Mutating a minibinder against a C-type lectin-like protein

The target is C-type lectin domain family 10 member A-like, from Veneridae.

Target sequence: MLVYSRAMWKIYFIFCILWLHTDQIESCQDGWVSHDTRCYHFSHDEESLPVAALVCQNMGGELAEIETAEENVFLINKVKILQNYFWIGLTDIQEEGIWRWYSSKRLLTTTGFSSWAPGRPDNIGGKENCCQIRSDGLWGDDQCHVFKFYICEKPLGNTEIIG

Starting binder sequence: MDSSSDKRESLERKFRKSLLRLVVFENFYEKHGGDDPELREEFEESYEDLFEEFRRAYEEYIRFVREEEEQ

Backbone model:
């Protein structure tokens, strides 16, 4: 009995430490999906890109920035299941034809990955200055004030407990 | 639970949302938009569309409130 009692206390202590460490570092909040080192939120409502950006910021994140093909595959797999059109954080509103990530301000040519649908961006009349992921998983441009679903992202975990 | 109170709240949320969209769009363009004439034209067209949505939502709300007060 006493031997089991001491061992159980150590086991409980270890589980408490692991639970605190795991919960603080590896879990995304409810309604967000974990992938790699980031959390993603696929919205259930539609907004203009500027309002969507504000909503993502109020949730502690930003509109999604897609830097790698691997990240893109993860996102488009979800988009194809949902069958909606989603804003991401890519615009050419500062200079027509020069696409830039909204949050990081990095040029698309610098980050180096894109997945435009054939013939996109098409720069029709300079009116389509915001980037969406289409229901087919390819990127398209559209007018920034149009209401679409949106994808937010933020880093996984903010605090680490050192043992 | 009053259906009139629910209607007023619904109309108020609609007009406030349309106002938010208008203001946020204007600030977005002011902060991030370039000086190109084509970008300015796009802003003006988009702003007009958002303003009309706000105007209609606001007028609907005000009409409902005035009719309610006449009772």
């Amino acid at each position: 009995m006493l031997v089991y009692s001491r061992a159980m206390w150590k086991i409980y202590f270890i589980f408490c430490i692991l639970w605190l460490h795991t919960d603080q570092i590896e879990s995304c909040q409810d309604g967000w999906v974990s992938h790699d080192t980031r959390c993603y939120h696929f919205s259930h409502d539609e907004e203009s890109l500027p309002v969507a950006a504000l909503v993502c910021q109020n949730m502690g994140g930003e509109l999604a920035e897609i830097e790698t093909a691997e990240e893109n595959v993860f996102l488009i797999n979800k988009v194809k299941i949902l069958q909606n059109y989603f804003w991401i954080g890519l615009t050419d509103i500062q200079e027509e034809g020069i696409w830039r990530w909204y949050s990081s301000k990095r040029l698309l040519t610098t980050t180096g990955f894109s997945s435009w649908a054939p013939g996109r961006p098409d720069n029709i009349g300079g009116k389509e200055n915001c980037c969406q992921i289409r229901s087919d998983g390819l990127w398209g441009d559209d007018q920034c004030h149009v209401f679409k679903f949106y994808i937010c992202e933020k880093p996984l975990g903010n605090t680490e407990i050192i043992g | 639970m009053d259906s009139s109170s629910d209607k007023r709240e619904s109309l108020e949320r609609k007009f406030r949302k349309s106002l938010l969209r208008l203001v946020v769009f204007e600030n977005f363009y002011e902060k991030h938009g370039g000086d190109d004439p084509e970008l300015r034209e796009e802003f003006e067209e988009s702003y007009e569309d958002l303003f009309e949505e706000f105007r209609r939502a606001y007028e609907e709300y005000i009409r409902f409130v005035r009719e309610e007060e006449e009772q």

All structures and outcomes here are computed predictions, and none has been tested by experiment.

Variant 1. Once F25M is introduced, the binder is predicted to bind more tightly than the starting design. On binder helix 1, phenylalanine rests against target H145, whereas methionine reaches both H145 and P50, perhaps because its flexible chain fits between them better than a ring. Nearby packing also changes, with binder L20 now meeting target L54. This variant becomes the reference.

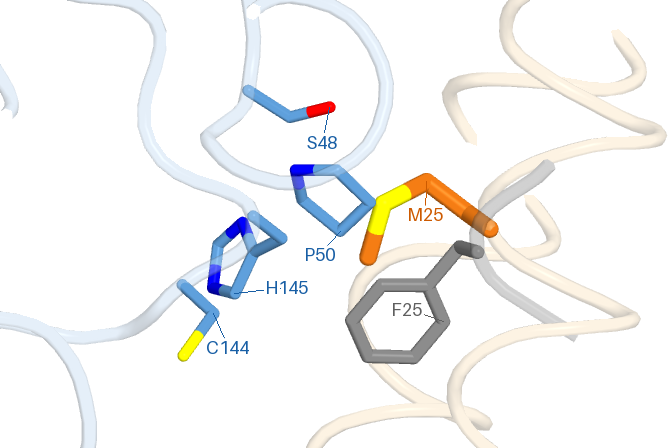
F25M near target S48, P50, C144 and H145, with the old side chain gray, the new one orange and target residues blue. Here and below, any dashes link polar atoms that lie close in one sampled model; a bond that most other predictions lack is treated as absent in the text.

Variant 2. Provided F28W and S46I are present, the binder's hold is expected to loosen sharply. In the reference, F28 lies against target P50, I93, Y102 and C144, and S46 on helix 2 meets target H145. The variant has no reliable pose. Both replacements are larger, so crowding is plausible, but neither can be singled out.

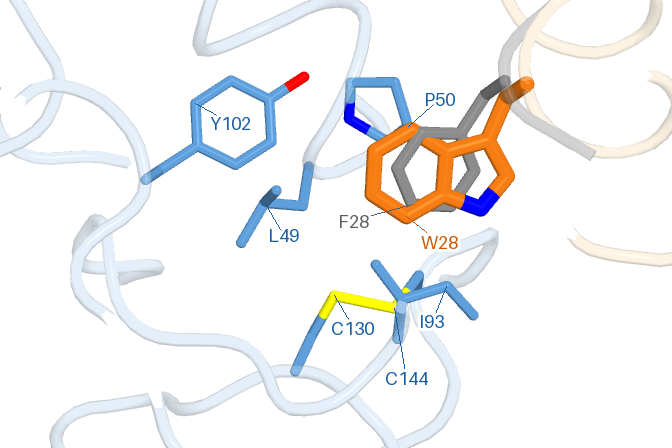
F28W near target L49, P50, I93, Y102, C130 and C144.

Variant 3. In the E38A variant, predicted recognition of the target is about equal to that of the reference. Glutamate and alanine alike only graze the target loop of G125, G126 and K127, suggesting that this helix 2 charge contributes little. The reference stays.

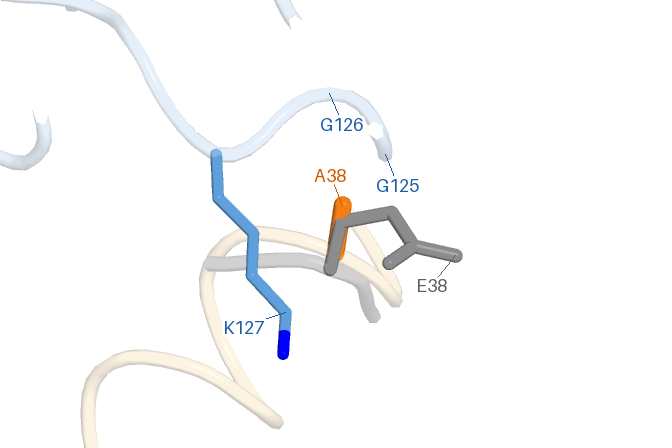
E38A beside target G125, G126 and K127.

Variant 4. Once Y29I and E42K are introduced, the binder is predicted to bind more weakly. Y29 brushes target C144 and H145, while isoleucine makes no lasting contact. E42 touches target Q143 and H145 and hydrogen-bonds to the C144 backbone; lysine instead forms a salt bridge with target E96 and bonds to the G126 backbone. The pose shifts, and binder L20 and L39 lose their hydrophobic contacts, so a new salt bridge need not mean a better interface. Neither mutation is kept.

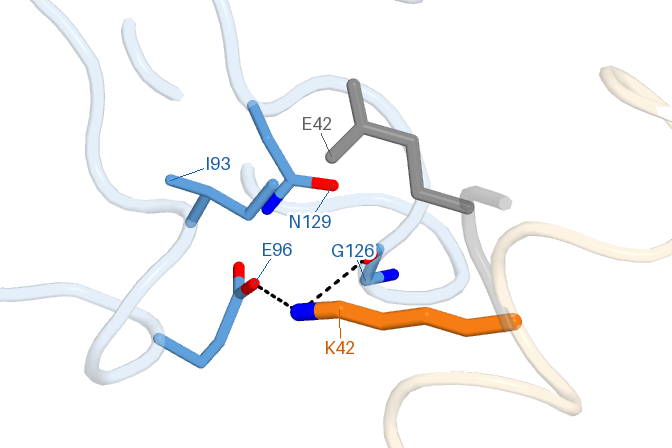
E42K near target I93, E96, G126 and N129, with the old binder laid onto the new pose.

Variant 5. Provided M25A, E41Y and L50K are present, the modelled hold loosens greatly. No dependable pose emerges. Alanine is probably too short to replace M25 against target P50 and H145, tyrosine cannot keep E41's salt bridge to target K127, and lysine puts a charge where L50 skims target F147. Any of these could contribute.

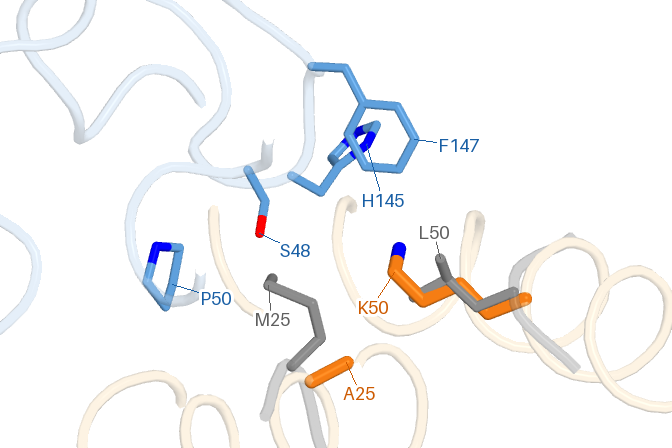
M25A and L50K near target S48, P50, H145 and F147, with the variant laid onto the earlier pose.

Variant 6. In the H32Y and E53D variant, predicted recognition improves over the reference. Histidine 32 touches target I93, and the longer tyrosine extends to Q94 as well. Binder position 53 has no stable contact with either acid. The added packing makes tyrosine the likelier cause, though it is not tested alone. Both mutations enter the reference.

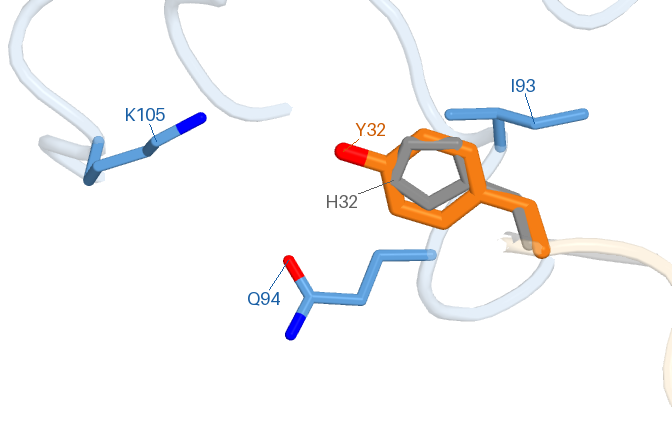
H32Y near target I93, Q94 and K105.

Variant 7. Once S46V is introduced, the binder becomes a tighter binder in the prediction. Serine and valine both sit against target H145, but valine presumably offers the ring a better nonpolar surface. Binder E38 also settles against target K127, while E41 loses its salt bridge there. The reference now carries V46.

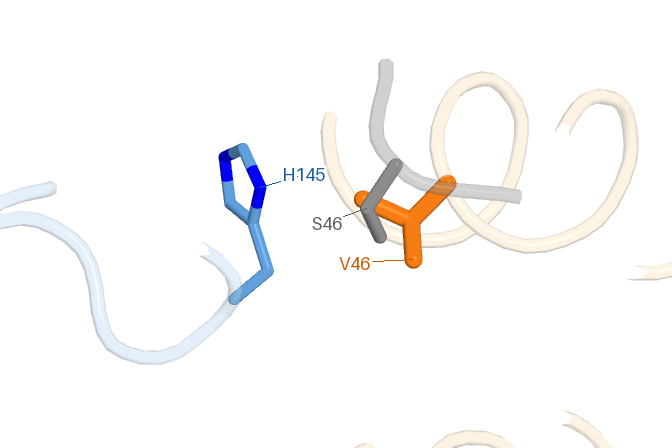
S46V beside target H145.

Variant 8. Provided L20Q is present, the hold is predicted to loosen severely. L20 on helix 1 lies against L54 on a target helix, and with glutamine no convincing pose remains. This single mutation suggests that the leucine pairing matters and that a polar amide is a poor substitute.

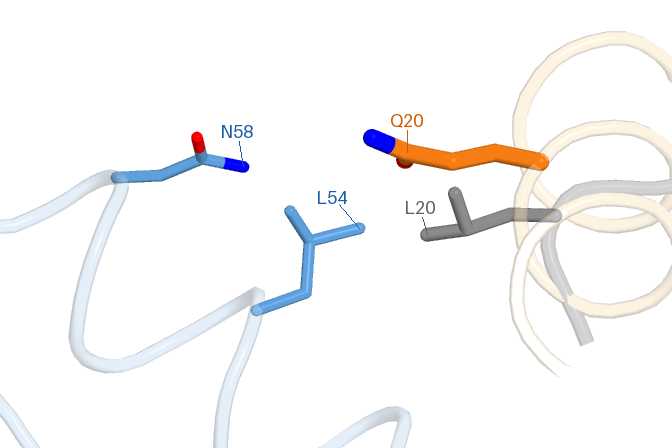
L20Q near target L54 and N58.

Variant 9. In the K17Y, Y32T and E38L variant, computed recognition is far poorer than in the reference. Tyrosine 17 packs against and hydrogen-bonds to target E47, which lysine only grazes, and position 38 still meets target K127. Threonine 32 keeps target I93 but loses Q94. That loss is a candidate cause, although the contacts hardly explain so large a drop.

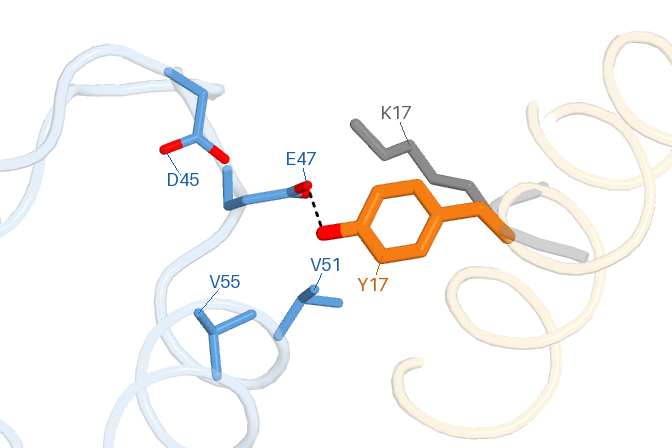
K17Y near target D45, E47, V51 and V55.

Variant 10. Once E38A and R55V are introduced, predicted binding is neither clearly tighter nor weaker. Alanine touches target K127 as glutamate does, and binder position 55 makes no steady contact before or after. Neither charge seems essential, and the reference is unchanged.

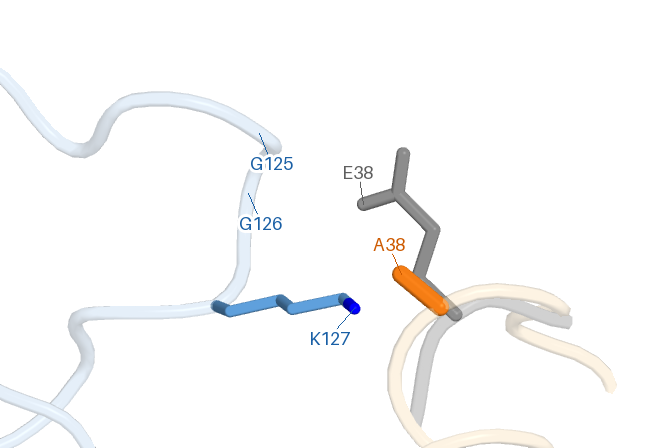
E38A next to target G125, G126 and K127.

Variant 11. Provided R21I, M25F and E42K are present, the hold is expected to loosen drastically. The model finds no trustworthy pose. Isoleucine cannot reproduce the salt bridge from R21, which pairs with target E47 and leans on F147. The variant also replaces M25, now against target S48, P50 and H145, and reverses the charge of E42 beside H145. Their separate costs are unknown.

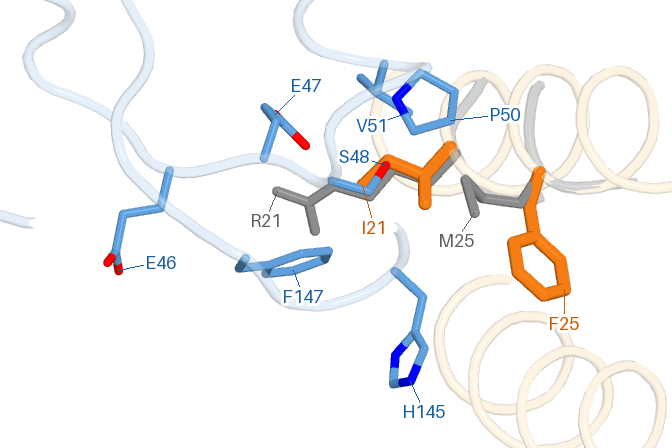
R21I and M25F near target E46, E47, S48, P50, V51, H145 and F147, with the variant laid onto the earlier pose.

Variant 12. In the F28W variant, predicted recognition roughly matches that of the reference. Tryptophan covers the same target residues as phenylalanine: P50, I93 and C144. The site therefore seems to accept either ring, which points to S46I or the combination in variant 2, although the reference has changed since then. F28 stays.

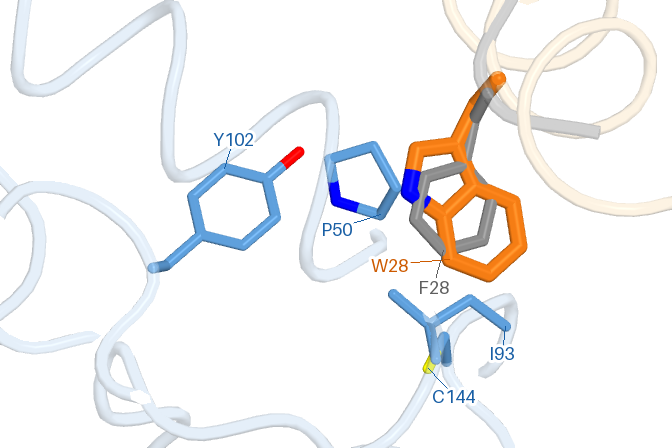
F28W near target P50, I93, Y102 and C144.

Variant 13. Once S5A, E38A and F43W are introduced, the binder is predicted to bind more tightly. Position 38 keeps its contact with target K127, and binder positions 5 and 43 have no steady target contact in either form. The contacts do not explain the gain. E38A has made little difference before, so the other mutations may help, perhaps by stabilizing the binder's helices. All three are carried forward.

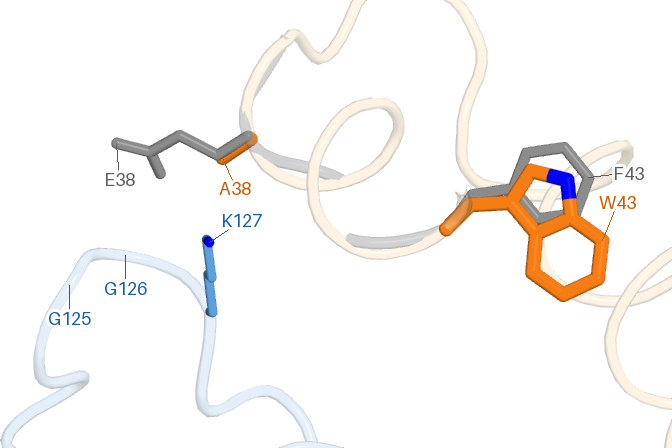
E38A and F43W, with target G125, G126 and K127.

Variant 14. Provided R21E, V24L and E42N are present, the modelled hold loosens markedly. No pose can be assigned with confidence. Glutamate 21 would face its former partner, target E47, with a like charge. Leucine adds bulk where V24 meets target P50 and V51, and asparagine alters the contact of E42 with target H145. Repulsion is a plausible cause, but it is not isolated.

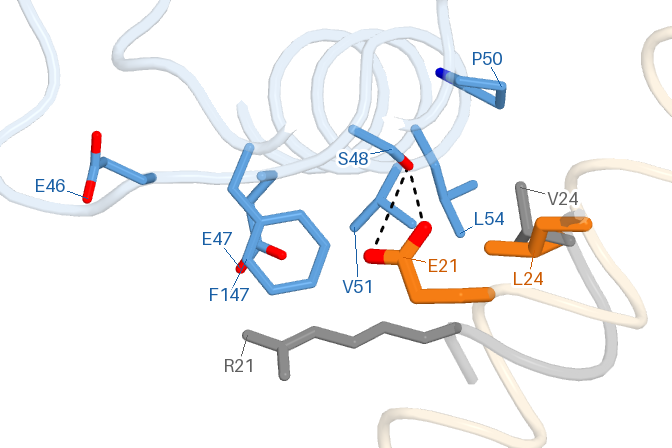
R21E and V24L near target E46, E47, S48, P50, V51, L54 and F147.

Variant 15. In the M25H variant, predicted recognition is much poorer than in the reference. Methionine spans target S48, P50 and H145, whereas histidine keeps no stable contact. A new hydrogen bond from binder E42 to target H145 does not compensate. Since phenylalanine does pack here in the starting design, histidine's polarity probably matters more than its ring.

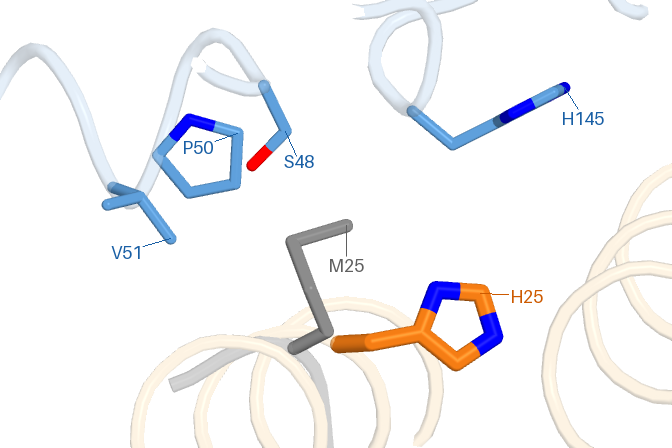
M25H near target S48, P50, V51 and H145.

Variant 16. Once R21K and M25K are introduced, the binder is predicted to bind far more weakly. It has no reliable pose. Lysine 21 keeps the positive charge but may not match arginine's reach to target E47 and F147. Lysine 25 brings a charge into methionine's packing site, a likely problem given M25H, though the effects cannot be separated.

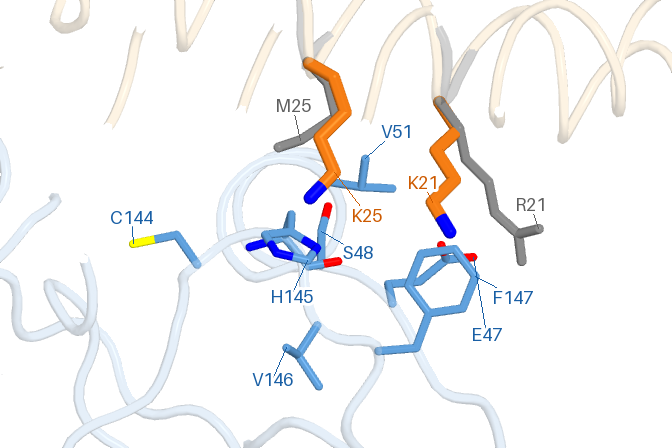
M25K and R21K near target E47, S48, V51, C144, H145, V146 and F147, with the variant laid onto the earlier pose.

The best design is variant 13, which carries S5A, F25M, H32Y, E38A, F43W, S46V and E53D. Its interface is modelled with confidence, and it is predicted to bind far better than the start.

Final binder sequence: MDSSADKRESLERKFRKSLLRLVVMENFYEKYGGDDPALREEWEEVYEDLFEDFRRAYEEYIRFVREEEEQ

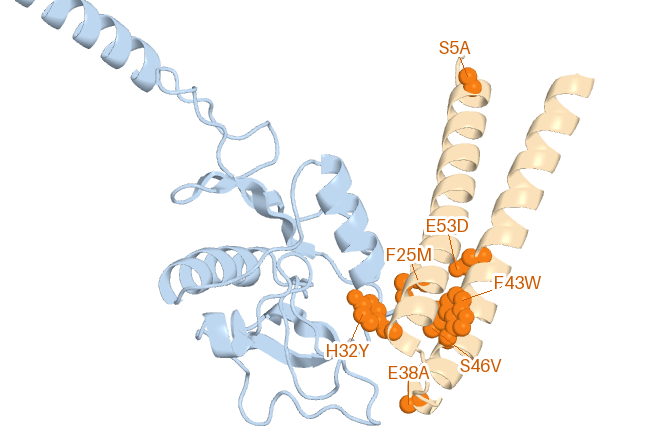
The final complex, with the target pale blue, the binder pale orange and side chains that differ from the start as orange spheres.

For this target, the predictions favor a largely nonpolar face on binder helix 1: leucine 20 against target L54, valine 24 against P50 and V51, flexible methionine 25 across S48, P50 and H145, and an aromatic ring at 28 against P50, I93 and C144. At one end, binder K17 and R21 form salt bridges with target E47; at the other, tyrosine 32 covers target I93 and Q94. On helix 2, a compact valine at 46 suits target H145, which E42 also touches, while L39 meets target I93 and alanine suffices at 38.

The predictions most clearly disfavor glutamine at 20 and histidine at 25, suggesting that polar groups should stay out of these packing sites. Replacing R21 or E42, shortening Y32 and placing isoleucine at 46 also look risky, but that evidence comes only from combined mutations.